Side-chain changes in a minibinder against a Spirochaetaceae DNA repair protein

The target was methylated-DNA--[protein]-cysteine S-methyltransferase from Spirochaetaceae.

Target sequence: MNPNNVSATVFTHSMKSPIGPLYLAVDRDGAVLRISYTPVHDDLSDFRVEENRYACGELAYQLEEYFQGRLHHFELDVVLEGTDFQMDVWSRVQKIPFGSTMTYGEVAQKVGRKFAAQAVGRAVGINPVPIVIPCHRVVPKSGGLGEYSLSRLDAVRGREIKEFLLELEGVHTGEG

Starting binder sequence: SRQRLGPFEYEFVDSETVRVRSRSGEESLHRLEIRRDADTGNLIYDLRDLETGITMRITVPPRQ

In silico complex, binder last:
């Protein structure tokens, strides 16, 4: 592959949140490339990376409003690159409303592959823009939280974050 | 009149609005803007979902 993509600049910023630092990356137009729970954006190594809080300002603002419970509906540009299946999954997941969930199997059915729940799980596990593309709203049919291993999170920390996000949205994961 | 962008099939319903159809047949209305990035030569497709307000930006590099 010979991408005509010279070393484009990606602007980054880290912000505090109730679930720890969030590491943001946007393109020069402010479209969201990554949200990470860890400080390393491994898949940005081909870009020129520059700290710039103003470039990330709209994303950071909307995330702050979300964590404060004032924003239920993001209005952002998001850059998605992946296989056709991954983009299908992420496009469908972004439509799950605040405070609602879908099962992995339901997402699979909506993207036309009703037996692909495990593949949906793998696609949501590499979501480049969690929270804004709300993969935390995808849950197992059997109940519980399922996995949340984005950004190289260990399983315990991932479940803590997923639980927090669901509780923020008024989704109760098992009563008792 | 139907066109394809990755997994999505779309057709214009007016000059800037497209009906996007998933592989399952689920349809939604989007505002589509297409531009060429002068710096990279990439085609940039901005698909704004009119229900959710999220714009998905899909970048297609030029062929060699």
């Amino acid at each position: 592959m010979n991408p005509n993509n010279v070393s484009a600049t990606v602007f980054t910023h880290s912000m505090k949140s109730p679930i720890g630092p969030l590491y943001l990356a946007v393109d020069r137009d402010g479209a969201v490339l990554r949200i990470s729970y860890t400080p390393v954006h491994d898949d940005l190594s081909d870009f020129r990376v520059e700290e710039n809080r103003y470039a990330c300002g709209e994303l950071a603002y909307q995330l702050e409003e979300y964590f404060q419970g004032r924003l239920h509906h993001f209005e952002l540009d998001v850059v998605l690159e992946g296989t056709d299946f991954q983009m299908d999954v992420w496009s469908r997941v972004q439509k799950i409303p605040f405070g609602s969930t879908m099962t992995y199997g339901e997402v699979a059915q909506k993207v036309g592959r009703k037996f692909a729940a495990q593949a949906v799980g793998r696609a949501v596990g590499i979501n480049p823009v969690p929270i804004v593309i709300p993969c935390h709203r995808v849950v197992p049919k059997s109940g519980g939280l399922g996995e949340y291993s984005l950004s190289r999170l260990d399983a315990v920390r991932g479940r803590e974050i997923k639980e927090f996000l669901l509780e923020l949205e008024g989704v109760h994961t098992g009563e008792g | 009149s139907r066109q394809r962008l990755g997994p999505f099939e779309y057709e214009f319903v007016d000059s800037e609005t497209v009906r996007v159809r998933s592989r399952s047949g689920e349809e939604s209305l989007h505002r589509l803007e297409i531009r060429r990035d002068a710096d990279t030569g990439n085609l940039i497709y901005d698909l704004r979902d009119l229900e959710t307000g999220i714009t998905m930006r899909i970048t297609v590099p030029p062929r060699q």

All structures and effects on binding were computed, and none was tested by experiment.

The first mutant carried p.Ile54Val in binder strand 6, where Ile54 lay against target Phe74. It was predicted to bind worse than its parent, the starting design. No reliable pose emerged, but the smaller side chain may have covered the aromatic ring less well.

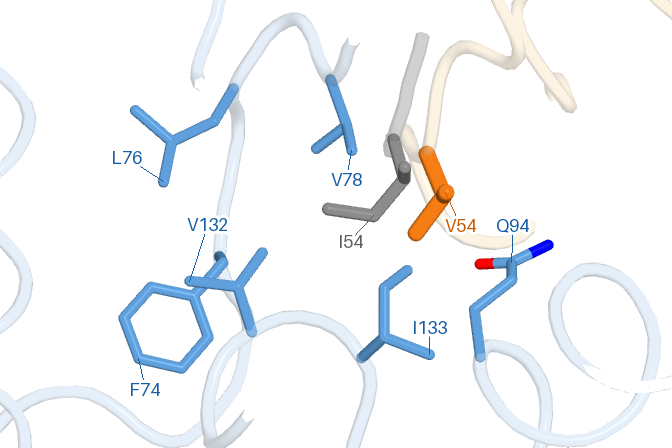
The p.Ile54Val mutant on the parent's pose near target Phe74, Leu76 and Val78, with the old side chain gray, the new one orange and target residues blue. The close-ups each come from a single predicted structure, whose polar contacts are dashed; some don't hold up in repeat predictions, and the text doesn't count them.

The change p.Glu26Asp shortened a strand 4 residue that formed a salt bridge with target Arg92. Predicted binding was far worse, and the binder could not be placed with confidence. Aspartate may have been too short to reach Arg92 in this arrangement.

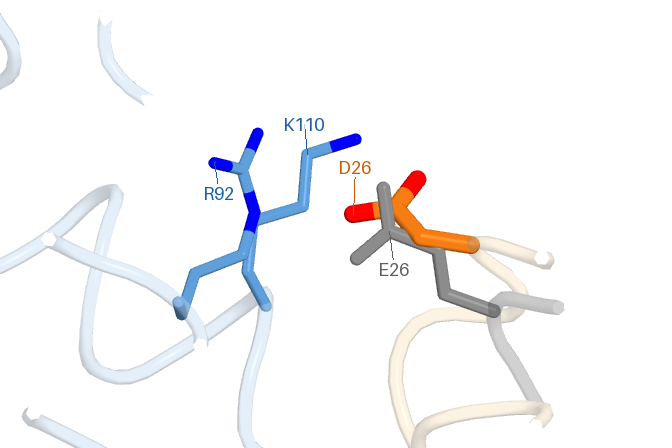
The p.Glu26Asp mutant on the parent's pose, with target Arg92 and Lys110.

In strand 6, p.Met56His replaced a methionine resting on target Leu80 and Ser91. This mutant was predicted to bind far worse. Its pose was uncertain, though a rigid, polar ring plausibly suited the leucine surface less well than a flexible, nonpolar chain.

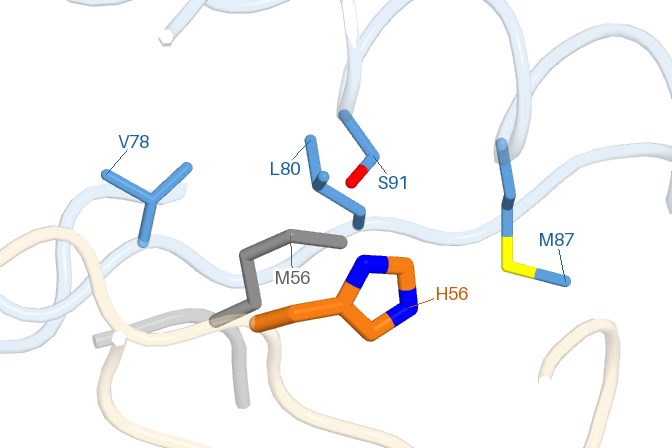
The p.Met56His mutant on the parent's pose, with target Val78, Leu80, Met87 and Ser91.

Three arginines were replaced in p.Arg23Lys/p.Arg35Ile/p.Arg57Leu. Loop residue Arg23 had paired with target Asp88, Arg35 in strand 4 with Asp29, and Arg57 in strand 6 with Asp27, Asp29 and Asp77. The prediction was for far worse binding, with no dependable pose. Removing positive charge opposite an acidic patch was a likely cause, although no change was isolated.

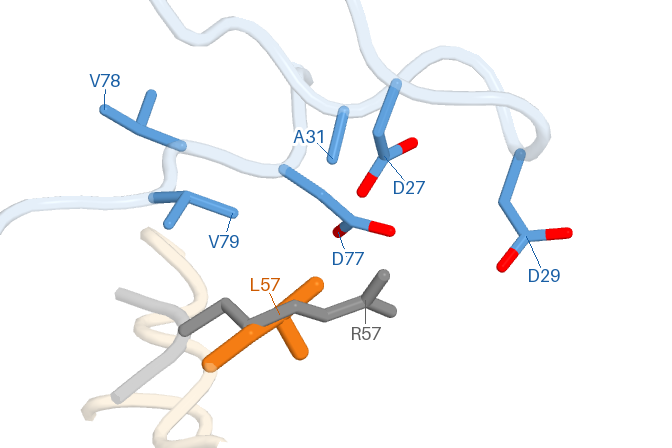
The p.Arg57Leu change beside target Asp27, Asp29 and Asp77.

The mutant p.Gly41Gln/p.Arg57Val/p.Thr59Arg altered the same Arg57 and two strand residues that had no steady target contact. It too was predicted to bind far worse and lacked a credible pose. The arginine at position 59 may have been unable to replace the salt bridges of Arg57, but the other changes could also have done harm.

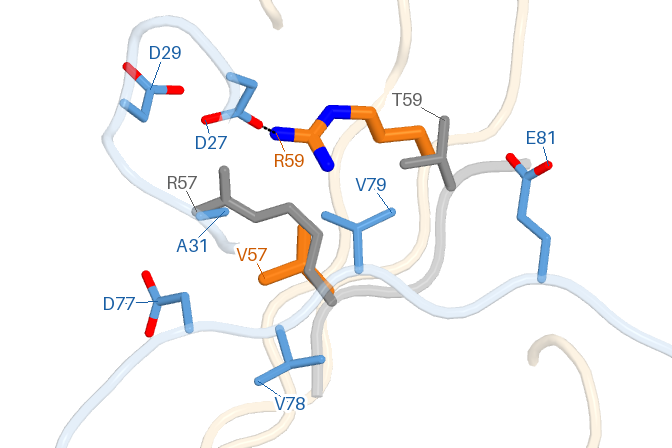
The p.Arg57Val and p.Thr59Arg changes near target Asp27, Asp29, Asp77 and Glu81.

In p.Glu26Asp/p.Ala38Glu/p.Gly53Arg, the original Glu26 paired with target Arg92, loop residue Ala38 made no lasting contact, and Gly53 in strand 6 only grazed target Phe74, Glu75 and Leu76. The combination was predicted to bind better and became the parent. The pose shifted, and Arg53 packed on target Leu76, formed a salt bridge with Asp77 and made backbone hydrogen bonds with Val78. Binder Arg48 also paired with Asp77, Ile54 reached Leu80, and Phe8 met Asp84. Asp26 merely brushed target Lys110, and Glu38 stayed out of contact. Arg53 may have anchored a new strand alignment in which Asp26 was tolerated, though it was not introduced alone.

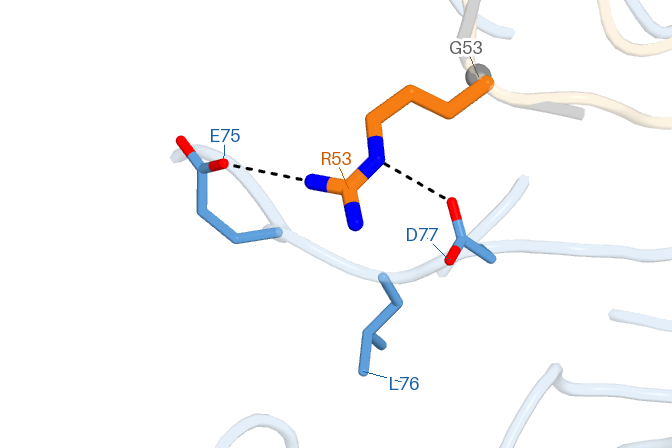
The p.Gly53Arg change with target Glu75, Leu76 and Asp77, the old binder laid onto the new pose.

The change p.Ile54Val was then repeated in this parent, where Ile54 contacted target Leu80, Gln94 and Ile133. Here it was predicted to bind far better and was carried forward. Val54 kept those neighbors and added Val78 as the pose moved again. Binder Pro7 gained target Met87 and Asp88, Phe8 exchanged Asp84 for Ser91, and Thr52 left Lys95. The smaller residue probably seated better in this largely nonpolar pocket, a different setting from the Phe74 contact of the starting design.

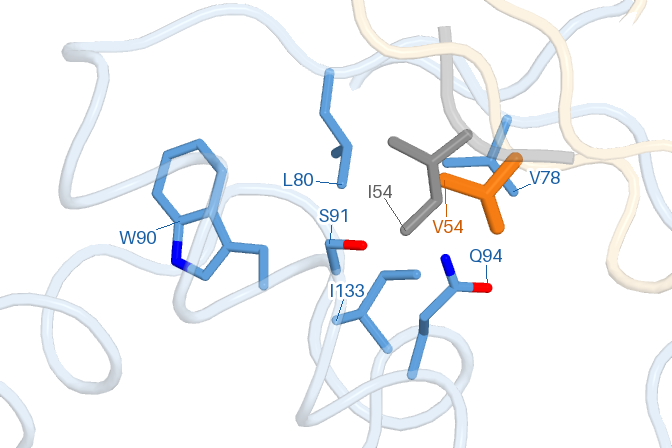
The p.Ile54Val change among target Val78, Leu80, Gln94 and Ile133.

The mutant p.Arg48Lys/p.Val54Ile/p.Arg57Lys restored isoleucine at that pocket and exchanged two arginines. Arg48 in strand 5 had paired with target Asp77, while Arg57 now lay on Val79 and Glu81. Far worse binding was predicted. Both lysines preserved those contacts, but the pose shifted and Ile54 lacked the contacts with Val78 and Ile133. Binder Met56 also lost target Trp90, and Ile58 lost Met87. This agreed with a preference for valine in the pocket, without excluding a cost from the lysines.

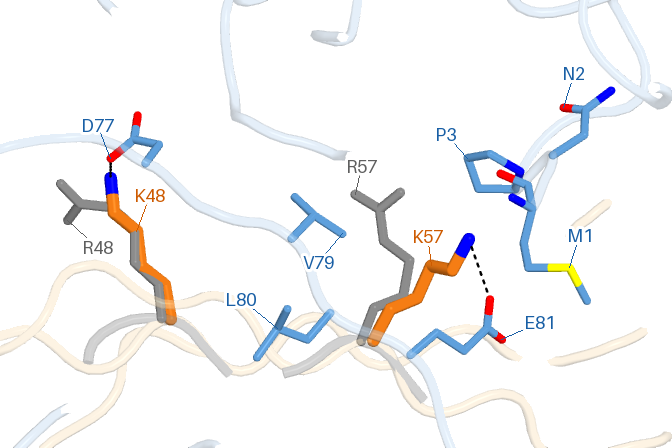
The p.Arg57Lys and p.Arg48Lys changes with target Asp77, Val79, Leu80 and Glu81.

The changes p.Arg48Glu/p.Arg53Lys/p.Ile58Val affected both arginines paired with target Asp77 and a strand 6 residue lying on Met87. The mutant was predicted to bind far worse. No pose was trustworthy, but repulsion between Glu48 and Asp77 was one plausible contributor.

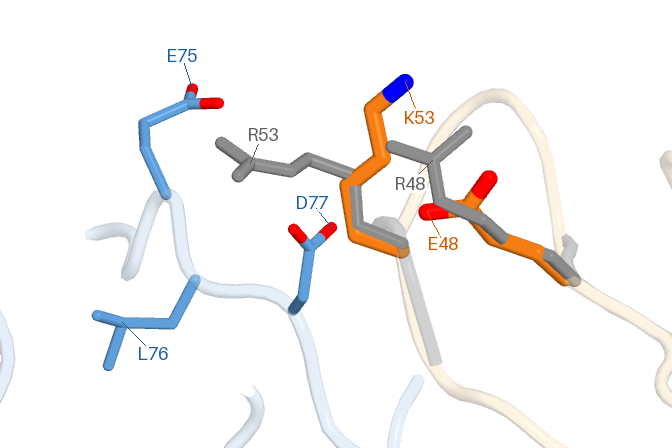
The p.Arg53Lys and p.Arg48Glu changes on the parent's pose, with target Glu75, Leu76 and Asp77.

In strand 5, p.Asp49Glu lengthened a residue that only lightly touched target Gln94 and Lys95. Predicted binding became far worse. Glu49 nevertheless gained a hydrogen bond to Gln94 and a salt bridge with Lys95, while binder Phe8 lost target Met87. The contacts did not clearly explain the size of the decline.

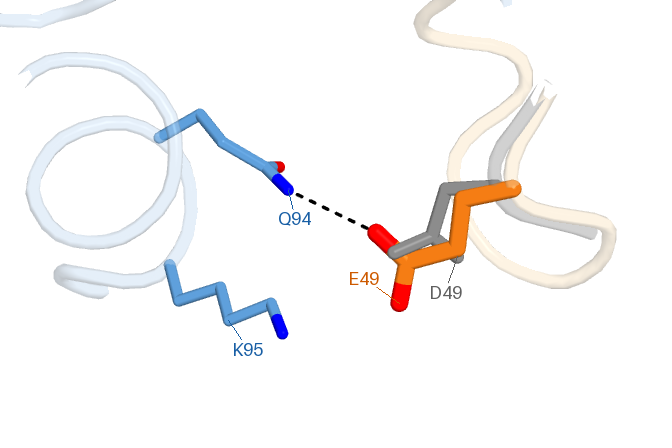
The p.Asp49Glu change with target Gln94 and Lys95.

At the same lightly touching position, p.Asp49Asn removed the charge with little change in size. The mutant was predicted to bind worse. Asn49 held no steady contact, and binder Phe8 lost both Met87 and Ser91 of the target. Taken with the glutamate result, this suggested that both the charge and the short length of aspartate mattered.

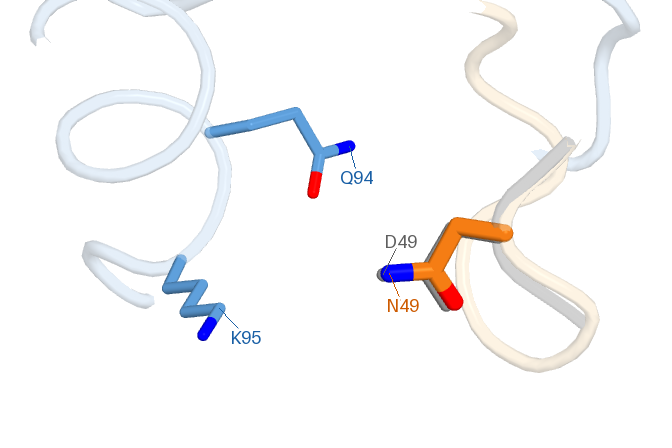
The p.Asp49Asn change with target Gln94 and Lys95.

In p.Arg23His/p.Arg53Gln/p.Met56Pro, the replaced arginines had paired with target Asp88 and Asp77, respectively, and Met56 had packed on Leu80, Met87, Trp90 and Ser91. The outcome was far worse predicted binding, without a convincing pose. Proline lacks a backbone NH and may have distorted strand 6, adding to any cost from the lost charges.

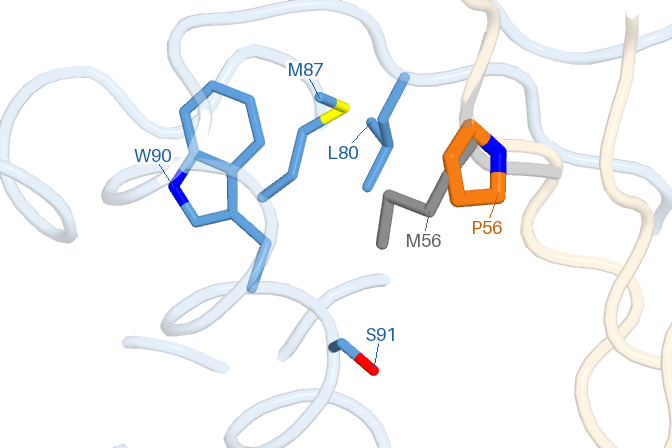
The p.Met56Pro change on the parent's pose, with target Leu80, Met87, Trp90 and Ser91.

The mutant p.Phe8Thr/p.Arg23His/p.Thr55Tyr again altered the partner of target Asp88. In addition, Phe8 in strand 2 had rested on Met87 and Ser91, and Thr55 in strand 6 had packed on Val79 and bonded through its backbone to Val78 and Leu80. It was predicted to bind far worse, and its placement was unresolved. Lost aromatic packing or crowding along the paired strands could have been responsible.

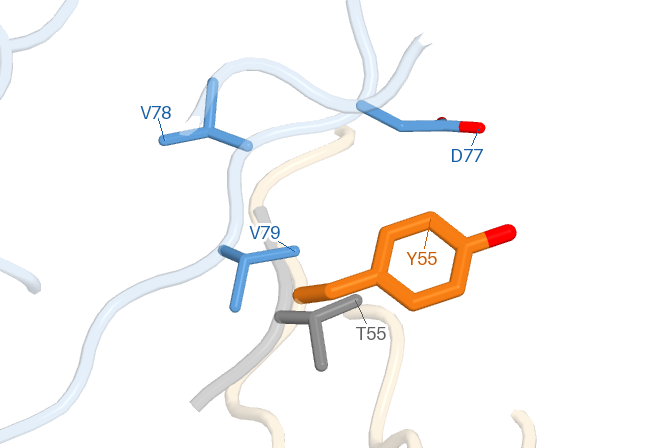
The p.Thr55Tyr change with target Asp77, Val78 and Val79.

The single change p.Arg48Asn replaced one of the arginines bridging to target Asp77. On its own it led to far worse predicted binding. Asn48 made no stable contact, binder Arg53 no longer packed on Asp77, and Phe8 lost Met87. A long, positively charged side chain at position 48 therefore appeared to support this alignment.

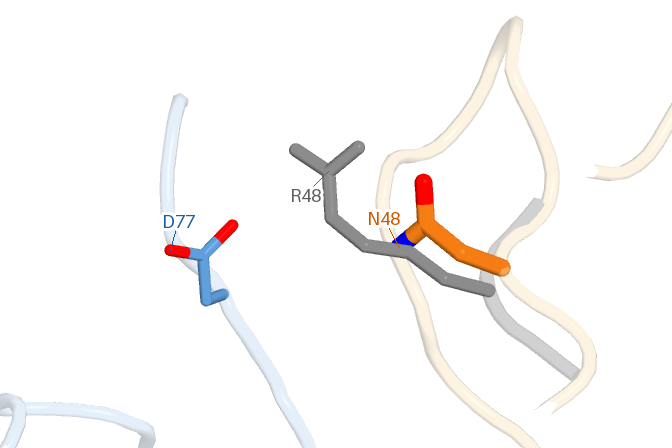
The p.Arg48Asn change with target Asp77.

In p.Phe8Tyr/p.Ser24Thr/p.Arg53Leu, Phe8 had contacted target Met87 and Ser91, loop residue Ser24 had touched Lys110, and Arg53 had engaged Glu75 through Val78. This mutant was predicted to bind far worse. Tyr8 only skimmed Met87, and Thr24 moved to Val111. Leu53 kept the backbone pairing with Val78 but lost the salt bridge with Asp77 and the hydrogen bond to the Glu75 backbone. Binder Thr52, Val54 and Met56 also lost interactions with Gln94, Ile133 and Trp90, respectively. Nonpolar packing at position 53 may have been a poor substitute for charge, although the changes were not separated.

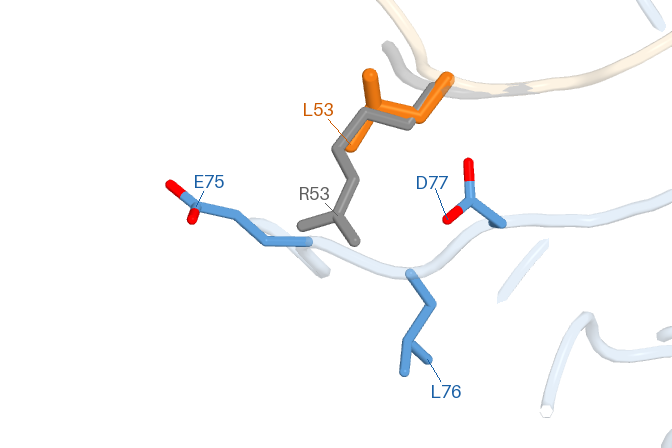
The p.Arg53Leu change with target Glu75, Leu76 and Asp77.

The changes p.Arg53Gly/p.Val54Ile/p.Met56Phe all fell in strand 6, at residues contacting target Asp77, the pocket around Val78 and Ile133, and the surface around Met87 and Trp90. Binding was predicted to be far worse, and no reliable complex was obtained. The mutant removed a salt bridge partner and enlarged two packed residues, any of which might have unseated the strand.

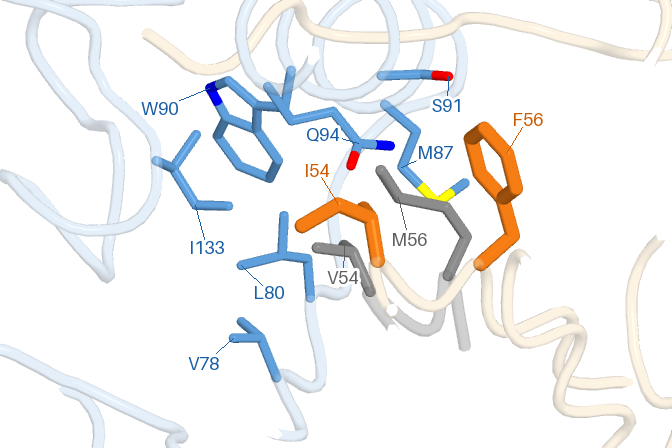
The p.Met56Phe and p.Val54Ile changes on the parent's pose, with target Val78, Leu80, Met87, Trp90 and Ile133.

The mutant p.Phe12Tyr/p.Arg23Tyr/p.Ile58Phe changed a strand 2 residue with no steady contact, the arginine paired with target Asp88, and the isoleucine on Met87. It was predicted to bind better and replaced the parent. Tyr12 remained out of contact, Tyr23 packed on target Val111 and Gly112, and Phe58 stayed on Met87. Binder Asp49 gained a salt bridge with Lys95 and Thr59 a backbone hydrogen bond to Glu81, while Pro7 lost Met87 and Ser24 lost Lys110. Aromatic packing may have outweighed the lost Asp88 salt bridge, but no single change could be credited.

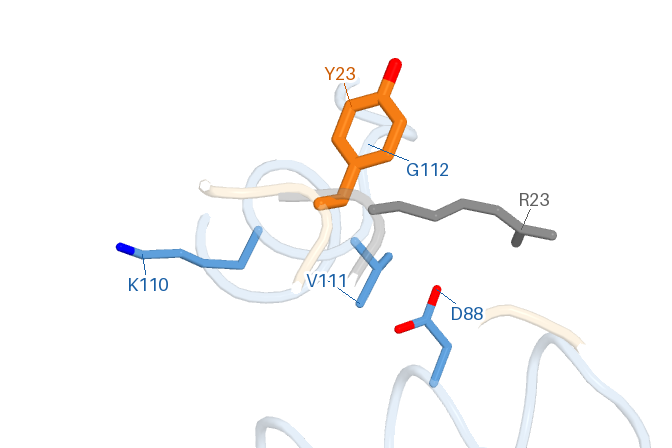
The p.Arg23Tyr change with target Asp88, Lys110, Val111 and Gly112.

This mutant was the best design overall. It had a confidently modeled interface and was predicted to bind far better than the starting design, from which it differed by p.Phe12Tyr/p.Arg23Tyr/p.Glu26Asp/p.Ala38Glu/p.Gly53Arg/p.Val54 in place of Ile54/p.Ile58Phe.

Final binder sequence: SRQRLGPFEYEYVDSETVRVRSYSGDESLHRLEIRRDEDTGNLIYDLRDLETRVTMRFTVPPRQ

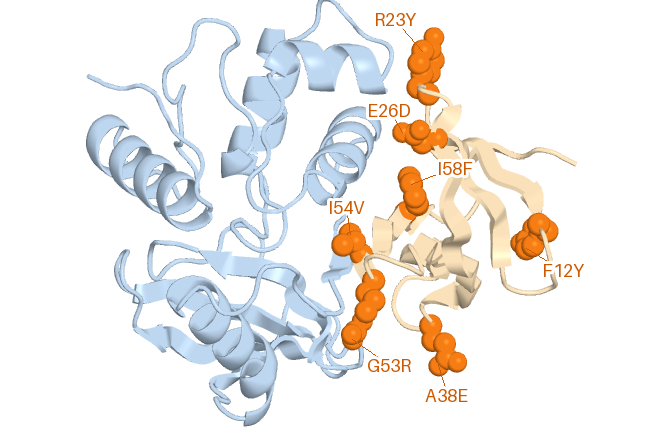
The whole final complex, with the target pale blue, the binder pale orange and side chains that differ from the start as orange spheres.

The predictions favored a binder whose strand 6 paired with the target backbone from Val78 to Glu81, with arginines at binder positions 48 and 53 facing target Asp77. Along that strand they favored a small valine at 54 against target Val78, Leu80, Gln94 and Ile133, and a flexible methionine at 56 against Leu80, Met87, Trp90 and Ser91. A short, acidic Asp49 was preferred near target Lys95. The best design also placed Phe58 on target Met87, Phe8 on Ser91 and Tyr23 on Val111 and Gly112, although none of these was examined alone.

The predictions disfavored removing positive charge near target Asp77, lengthening or neutralizing binder Asp49, and enlarging Val54 once it occupied its pocket. Every mutant that replaced Met56, Thr55 or Arg57 was also predicted to bind far worse, mostly with other changes present. These preferences depended on the pose, so a change rejected in one alignment could be favored in another.